# Antibody substitutions against a KTSC domain-containing protein

The target is a KTSC domain-containing protein from Chloroflexota.

Target sequence: MDDISTHTLAESDSYAIWTTVEDDGETIYHFELGSVTLHFFKEEWDELTGLIQAAANGGGSSKKRR

Starting antibody Fv, with heavy (HC) and light (LC) chains each numbered sequentially: VH: EVQLVESGGGLVQPGRSLRLSCTASGFTFSNYFMSWVRQAPGKGLEWVAEIKNKANNYHTEYAESVKGRFTISRDDSKSIVYLQMNSLRTEDTALYYCTHNHILYFIRELLQTQHFDVWGKGTTVTVSS VL: DIQMTQSPSSVSASVGDRVTITCRASQSIDKKLNWYQQKPGKAPKLLITAASYLGSGVPSRFSGSGSGTDFTLTISSLQPEDFASYFCQQADSYPATFGGGTKVEME

This is the structural model for those sequences.
Amino acid sequence: MDDISTHTLAESDSYAIWTTVEDDGETIYHFELGSVTLHFFKEEWDELTGLIQAAANGGGSSKKRR
Amino acid sequence: EVQLVESGGGLVQPGRSLRLSCTASGFTFSNYFMSWVRQAPGKGLEWVAEIKNKANNYHTEYAESVKGRFTISRDDSKSIVYLQMNSLRTEDTALYYCTHNHILYFIRELLQTQHFDVWGKGTTVTVSS
Amino acid sequence: DIQMTQSPSSVSASVGDRVTITCRASQSIDKKLNWYQQKPGKAPKLLITAASYLGSGVPSRFSGSGSGTDFTLTISSLQPEDFASYFCQQADSYPATFGGGTKVEME
């Protein structure tokens, strides 16, 4: 298999996250959610993962108002 | 282990009706858009119909050549998509594939596209006198 | 409807050859173009989506390029299992439409 440009970061029975590297060296993140795949560049990916981590870790730090 | 299995094909005379079924397994059927794509003997591929999921109100689309004659429907509880074919014509003769759509969202570009992902083996419909 | 003009209609080639197939859309479809491979007696199989993204398990000898109206599929070094028909398909607007196909056959 010639998928050197493809790297799996995580997977479950239903979902997967994998990366590819474009010719210009840019990393593409592929988040597979069954029927849908979301495609991110690094900047958008880092923002998403930062938010998800904050939500998962900071469930006790959030205040319920707005 | 994702599978789509078509059935209901056969030989019918012009003007008659036929109902195709496609039974799905190995994936969460209710989340997918489903399509029928046909291929006449020795010819290319022609998309026939699509039905969207519940979140999209089961919206349907049809090729112009079948609009008004064919009806796509689905039963999410049974994981089956149907194609009711009325007023059949000789030009409807084809191998009918069931397929499901995979959707891609490109977040930076705000681009959405899709492709036909898993295909069944097809069921043959022959319309002749 | 968006018409997809695919060329050539057939190619005679040998193992190891570089094969290029083109597809032209009658109006801009951005990068919303898919390529499928179909072997005799089998259903089509996705090769490339969004003009250039390889489908799962597709060998890297396949590549796609293009945006707007002009697209290419390239097989860098033809293998015996690559003798098949190839179809482009636009995903920009309904109805979904396919190119007429290209049959790649052994010389």

All structures and binding effects described here are computed predictions, and none has been measured.

## 1. LC Leu54Val

LC Leu54Val, in CDR-L2, leaves predicted affinity about the same. The leucine has no consistent target contact, whereas valine rests against target Ile4, and LC Ser60 gains a backbone hydrogen bond with target Asp2. These additions bring no evident benefit, so the starting design remains the running best.

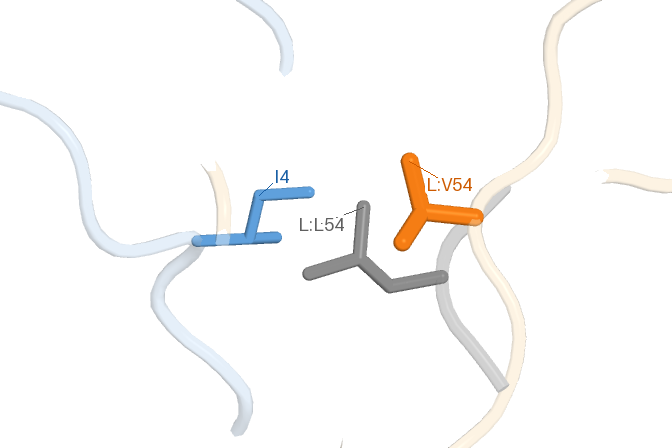
LC Leu54Val beside target Ile4, with the old side chain gray, the new one orange and the target blue. Each close-up shows one of several predicted models, with close polar atoms joined by dashes; the description keeps to bonds found in a majority of the models.

## 2. HC His102Tyr

With HC His102Tyr, in CDR-H3, predicted affinity is far lower. The histidine lies along target Ser35, Val36 and Thr37, where a loop enters a strand, hydrogen-bonding to Thr37 and the backbone of Gly34 and Ser35. Tyrosine may be too large to reproduce this arrangement, although the candidate cannot be placed reliably on the target.

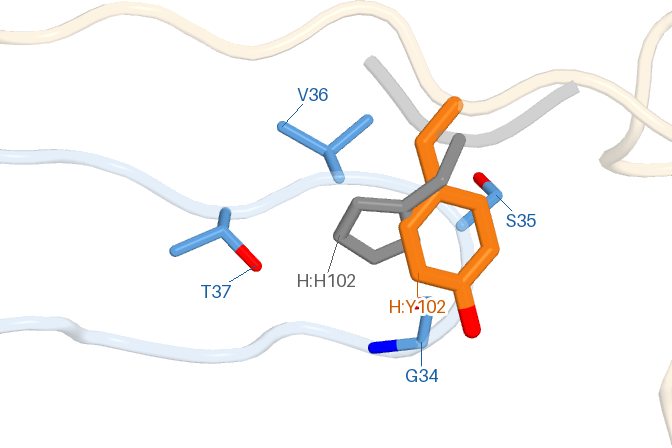
HC His102Tyr overlaid on the earlier pose, with target Gly34 through Thr37.

## 3. HC His102Asn

HC His102Asn gives much lower predicted affinity than the running best. Asparagine can sometimes mimic histidine's hydrogen bonds, but no dependable binding geometry emerges here. Since both a larger and a smaller polar residue fare poorly, the site probably needs the imidazole ring's particular shape and nitrogen spacing.

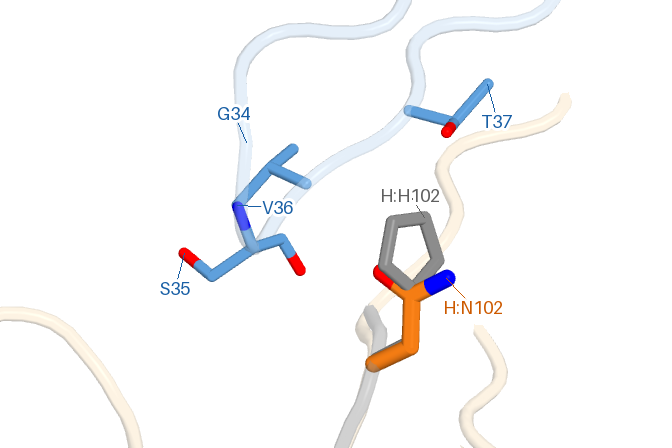
HC His102Asn overlaid on the earlier pose, with target Gly34 through Thr37.

## 4. HC Tyr32Ala and LC Gly55Gln

This candidate combines HC Tyr32Ala in CDR-H1 with LC Gly55Gln in CDR-L2, and its predicted affinity is far higher. The tyrosine presses against target Ser35 and hydrogen-bonds to its backbone, while alanine only grazes it. HC His100 now contacts and hydrogen-bonds to that serine, and HC His102 loses its packing against target Thr37. LC position 55 has no persistent target contact before or after.

Removing the bulky ring may let CDR-H3 settle against the target loop, but neither substitution is tested alone. Both enter the running best.

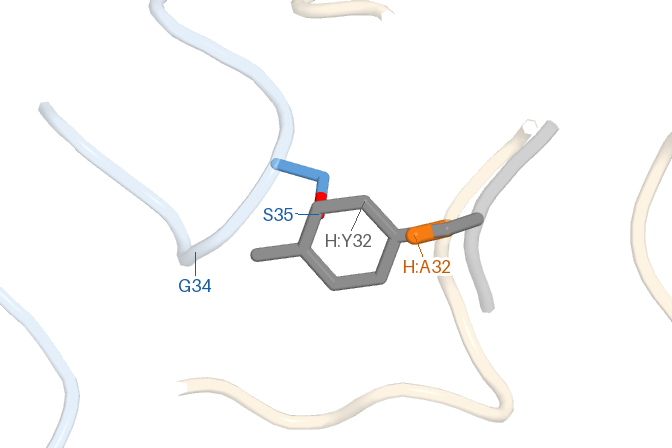
HC Tyr32Ala beside target Gly34 and Ser35.

## 5. HC His102Ser and Tyr105Gln

Pairing HC His102Ser with HC Tyr105Gln makes predicted affinity much lower. In the running best, HC Tyr105 of CDR-H3 covers target Val36 and Leu38, while its backbone pairs with target Thr37 and His39. The new pose is uncertain, but glutamine offers less hydrophobic surface, and serine probably cannot reach the histidine's partners.

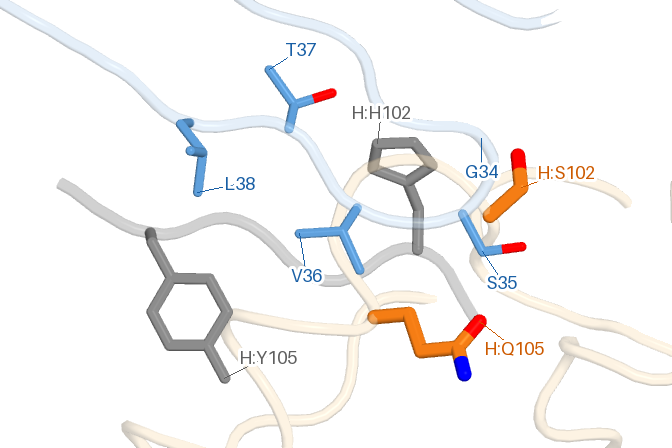
HC His102Ser and Tyr105Gln overlaid on the earlier pose, with target Gly34 through Leu38.

## 6. HC Tyr105Phe and Arg108Gly

For HC Tyr105Phe with HC Arg108Gly, predicted affinity is far lower. The arginine, also in CDR-H3, leans on target Phe41 and forms salt bridges with Glu43 and Glu44 in a target helix. Glycine can supply neither interaction, whereas phenylalanine keeps the tyrosine's ring and drops only its hydroxyl. The arginine loss therefore seems the likelier cause, though there is no trustworthy pose to check.

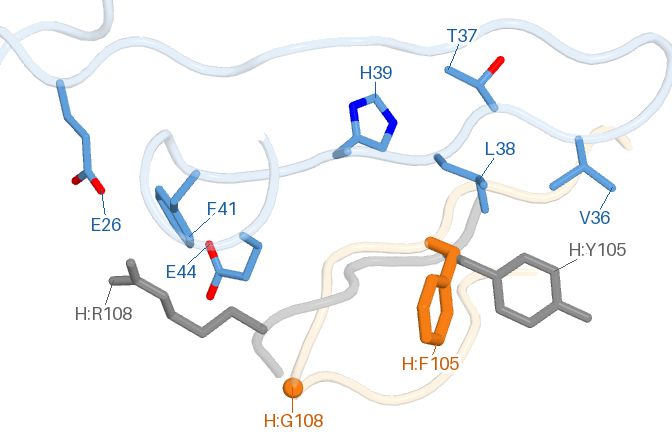
HC Tyr105Phe and Arg108Gly with target Val36, Leu38, Phe41 and Glu44.

## 7. HC His102Arg and Arg108Gly

HC His102Arg and HC Arg108Gly together lower predicted affinity sharply. The candidate's placement is unresolved. Net charge is roughly preserved, but an arginine beside target Ser35 presumably cannot replace one facing the target glutamates, and it also costs the histidine ring.

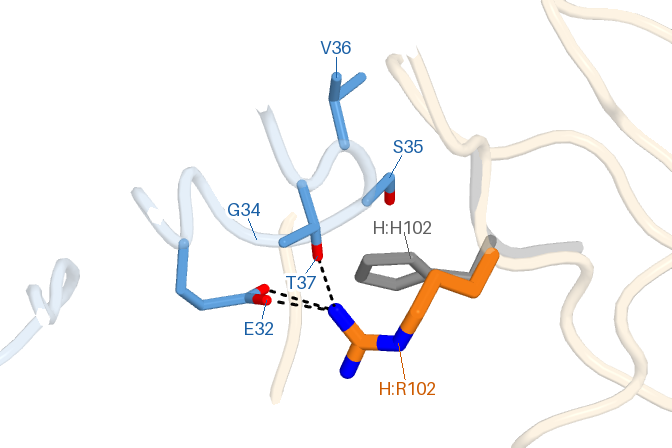
HC His102Arg near target Glu32 and Gly34 through Thr37.

## 8. HC Asn101Gly and Arg108Tyr

With HC Asn101Gly and HC Arg108Tyr, both in CDR-H3, predicted affinity is much lower. The asparagine only brushes target Ser35, but glycine could loosen the binder's loop. Tyrosine retains bulk at HC position 108 without the charge needed for salt bridges. Either could matter, and the modelled complex is too uncertain to say.

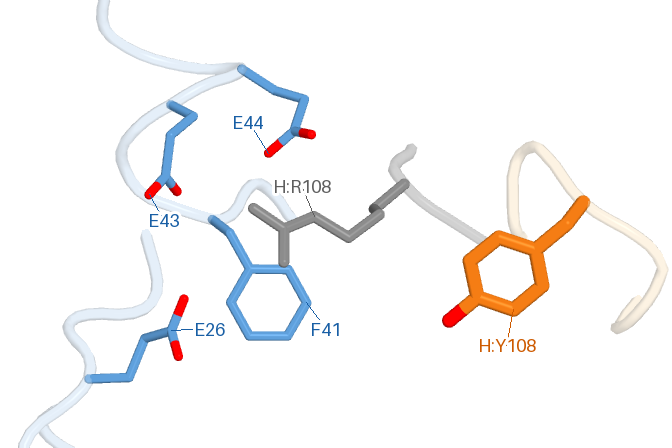
HC Arg108Tyr overlaid on the earlier pose, with target Glu26, Phe41, Glu43 and Glu44.

## 9. HC Phe106Thr

The CDR-H3 substitution HC Phe106Thr yields far lower predicted affinity. Both side chains contact target His39, but threonine lacks a broad aromatic face to set against it, which may explain the drop. LC Tyr53 also loses its hydrogen bond to that histidine, as does LC Ser60 to target Asp2. New contacts from HC Leu104 to target His39 and LC Tyr53 to target Ile28 do not compensate.

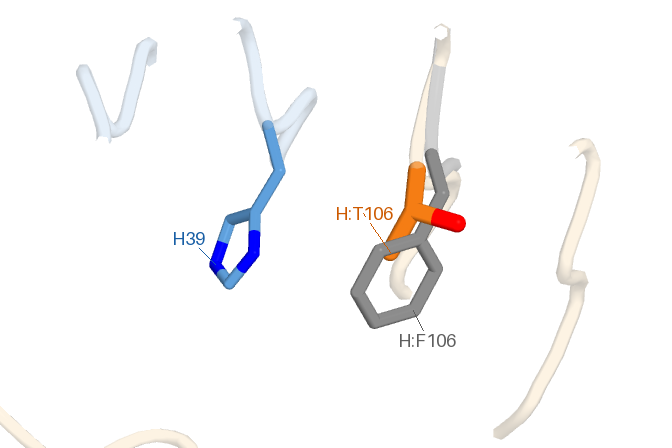
HC Phe106Thr beside target His39.

## 10. HC Arg108Ser

After HC Arg108Ser, predicted affinity is much lower. No reliable pose is found, and serine is too short and neutral to reproduce the contacts with target Phe41, Glu43 and Glu44. This candidate isolates the position, showing that replacing the arginine is enough for a large predicted loss.

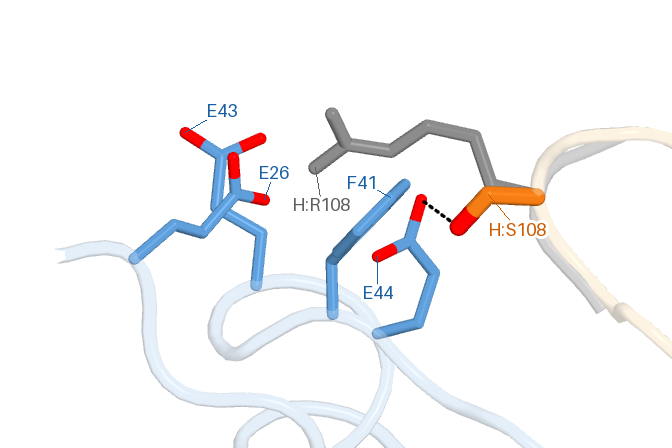
HC Arg108Ser with target Glu26, Phe41, Glu43 and Glu44.

## 11. HC Phe27Asn and Tyr105Ser

Combining HC Phe27Asn with HC Tyr105Ser leaves predicted affinity far lower. Serine removes the ring that covers target Val36 and Leu38. The phenylalanine, in CDR-H1, has no lasting target contact but may support its own loop. The new contacts cannot be read with confidence, nor the two effects separated.

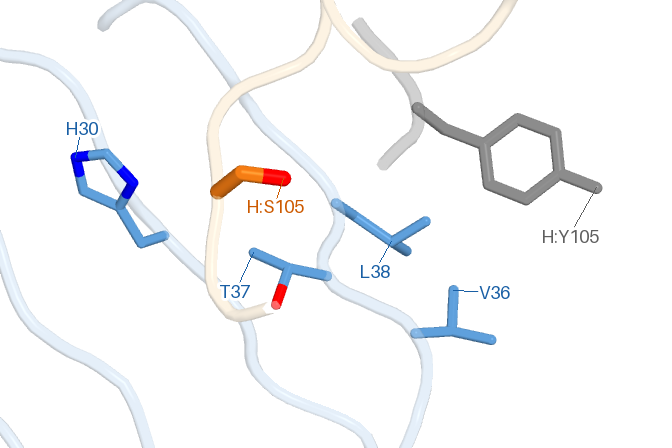
HC Tyr105Ser overlaid on the earlier pose, with target His30 and Val36 through Leu38.

## 12. HC Phe27Glu and Leu104Ile

The candidate carrying HC Phe27Glu and HC Leu104Ile has lower predicted affinity. Neither residue at HC position 27 engages the target steadily. In CDR-H3, leucine sits against target Thr37, whereas isoleucine only skims Thr37 and His39, and LC Tyr53 loses its hydrogen bond to the latter. Branching nearer the backbone may fit less well, though the glutamate could also act indirectly.

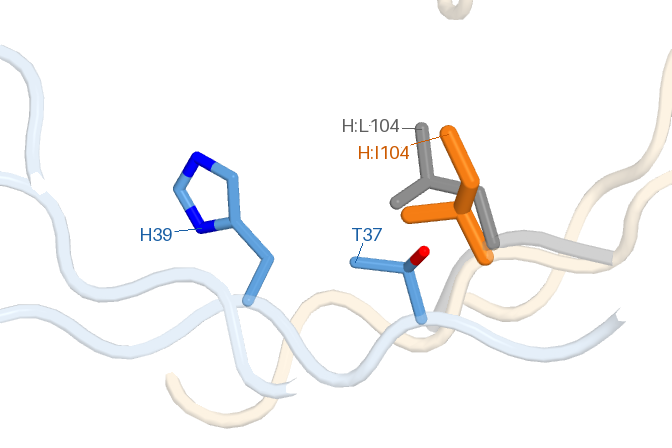
HC Leu104Ile beside target Thr37 and His39.

## 13. HC His102Tyr and Phe106His

When HC His102Tyr accompanies HC Phe106His, predicted affinity is far lower. The binding mode is unclear, as it is for the tyrosine alone in candidate 2. That substitution could account for the whole loss, so we learn little about placing a more polar ring against target His39.

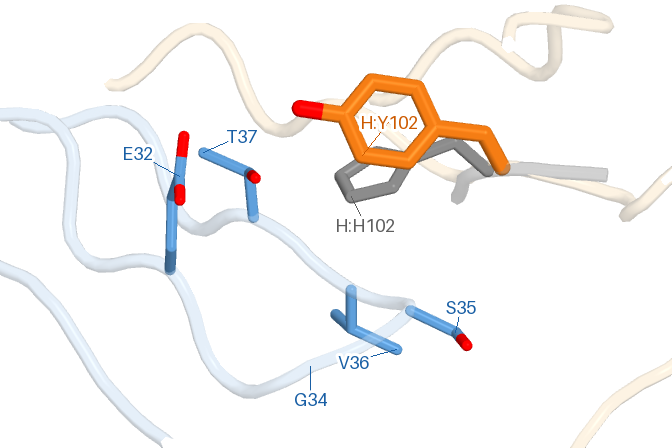
HC His102Tyr overlaid on the earlier pose, with target Glu32 and Gly34 through Thr37.

## 14. HC His102Arg and Ile103Lys

HC His102Arg plus HC Ile103Lys results in much lower predicted affinity. The CDR-H3 isoleucine pairs its backbone with target Ser35 and Thr37 and lays its side chain on Val36. Two long, charged neighbours probably suit this close, partly hydrophobic site poorly, and no convincing pose emerges.

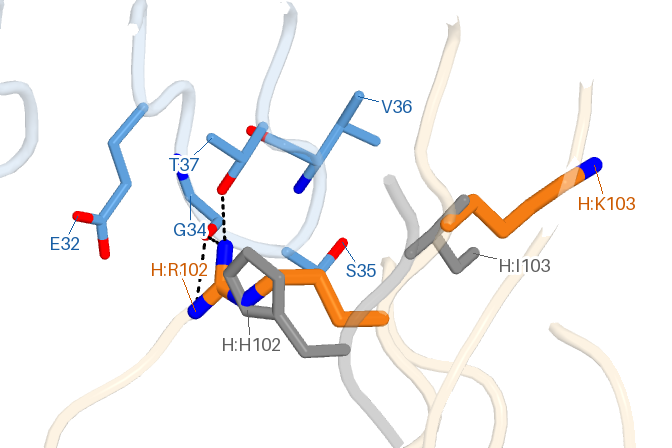
HC His102Arg and Ile103Lys near target Glu32 and Gly34 through Thr37.

## 15. HC Leu104Phe and Ile107Glu

With HC Leu104Phe and HC Ile107Glu, predicted affinity is far lower. The CDR-H3 isoleucine pairs its backbone with target His39 and nestles against Phe40 near Glu44. Glutamate would bring negative charge to a hydrophobic spot with acidic neighbours, while phenylalanine might crowd target Thr37. Both explanations are tentative because the candidate's placement is uncertain.

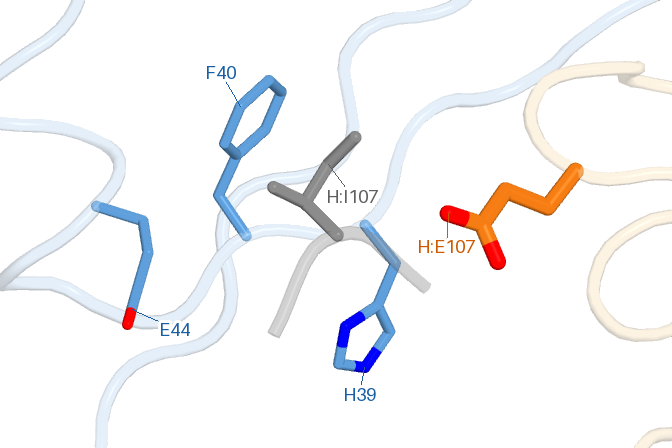
HC Ile107Glu overlaid on the earlier pose, with target His39, Phe40 and Glu44.

## 16. LC Tyr53Leu and Leu54Val

With LC Tyr53Leu and LC Leu54Val, both in CDR-L2, predicted affinity is higher. The tyrosine contacts and hydrogen-bonds to target His39, whereas its replacement only lightly meets target His30 and His39. Valine keeps the contact with target Ile4 that LC Leu54 makes in the running best.

These contacts do not explain the gain. Valine alone is neutral in candidate 1, which hints at a role for LC Leu53, but that background differs. Both substitutions are carried forward.

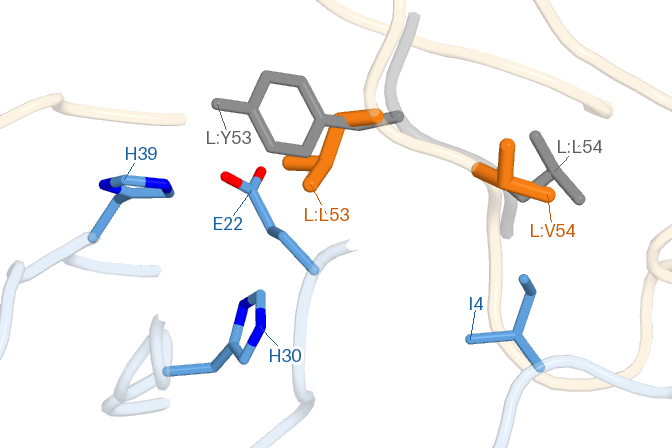
LC Tyr53Leu and Leu54Val with target Ile4, Glu22, His30 and His39.

## 17. HC Phe106Gln

HC Phe106Gln makes predicted affinity much lower. Glutamine scarcely reaches target His39, against which the phenylalanine rests. HC Leu104 picks up contact with that histidine and HC Arg108 gains a salt bridge to target Glu26, without offsetting the loss. As with threonine, the missing aromatic face is a plausible cause.

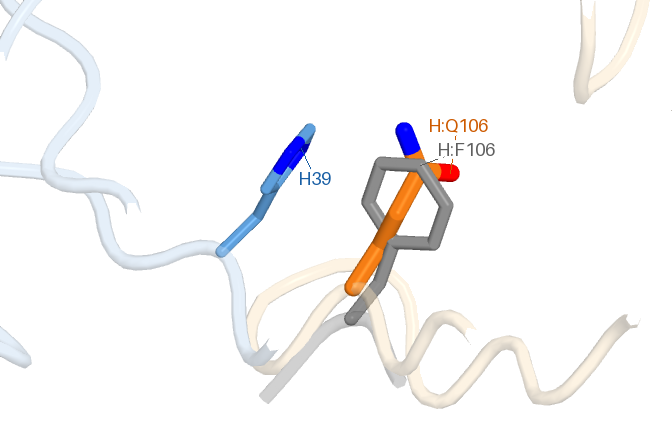
HC Phe106Gln beside target His39.

## 18. HC Leu104Ser

HC Leu104Ser gives higher predicted affinity and joins the running best. Leucine's packing against target Thr37 gives way to a hydrogen bond from serine to target His39, while HC Ile103 loses its packing against target Val36. A small hydroxyl group probably suits this polar side of the strand better than a hydrocarbon, consistent with the isoleucine and phenylalanine candidates, though each of those carries a second substitution.

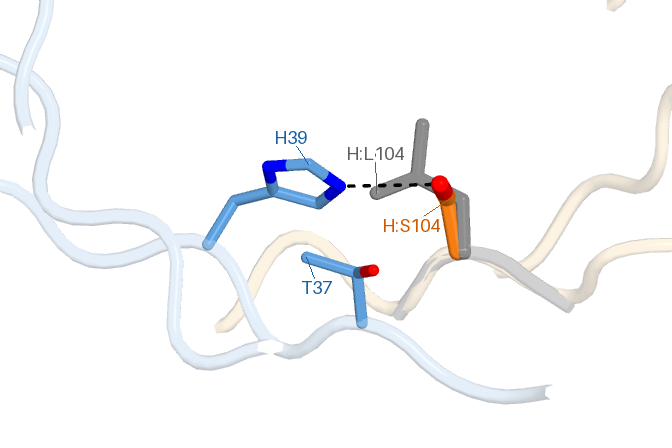
HC Leu104Ser beside target Thr37 and His39.

## The final design and what the target favors

Candidate 18 is the best overall, with far higher predicted affinity than the start and a confidently modelled interface. It carries HC Tyr32Ala and Leu104Ser with LC Tyr53Leu, Leu54Val and Gly55Gln.

Final sequence: VH: EVQLVESGGGLVQPGRSLRLSCTASGFTFSNAFMSWVRQAPGKGLEWVAEIKNKANNYHTEYAESVKGRFTISRDDSKSIVYLQMNSLRTEDTALYYCTHNHISYFIRELLQTQHFDVWGKGTTVTVSS VL: DIQMTQSPSSVSASVGDRVTITCRASQSIDKKLNWYQQKPGKAPKLLITAASLVQSGVPSRFSGSGSGTDFTLTISSLQPEDFASYFCQQADSYPATFGGGTKVEME

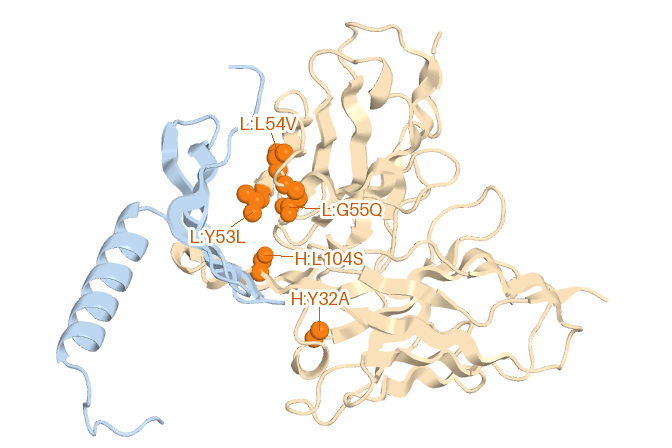
The final complex, with the target pale blue, the binder pale orange and side chains that differ from the start as orange spheres.

The predictions favor a CDR-H3 that runs alongside target Ser35 through His39, pairing backbones through HC Ile103, Tyr105 and Ile107. The clearest side-chain preferences are HC His102 at target Ser35 through Thr37, aromatic HC Phe106 and small, polar HC Ser104 at target His39, and positively charged HC Arg108 at target Glu43 and Glu44. Hydrophobic cover from HC Tyr105 over target Val36 and Leu38, and from HC Ile107 over target Phe40, also appears valuable, although those positions are changed only in pairs.

Around this core, the favored design has a small residue at HC position 32, with HC His100 meeting target Ser35. Aliphatic LC Leu53 and Val54 lie against target His30 and Ile4, while LC Ser56 contacts target Trp18 and LC Ser60 holds the target's N-terminal loop. The predictions argue against replacing HC His102, putting polar side chains at HC position 106, removing the charge of HC Arg108 or, less certainly, introducing charge at HC positions 103 and 107.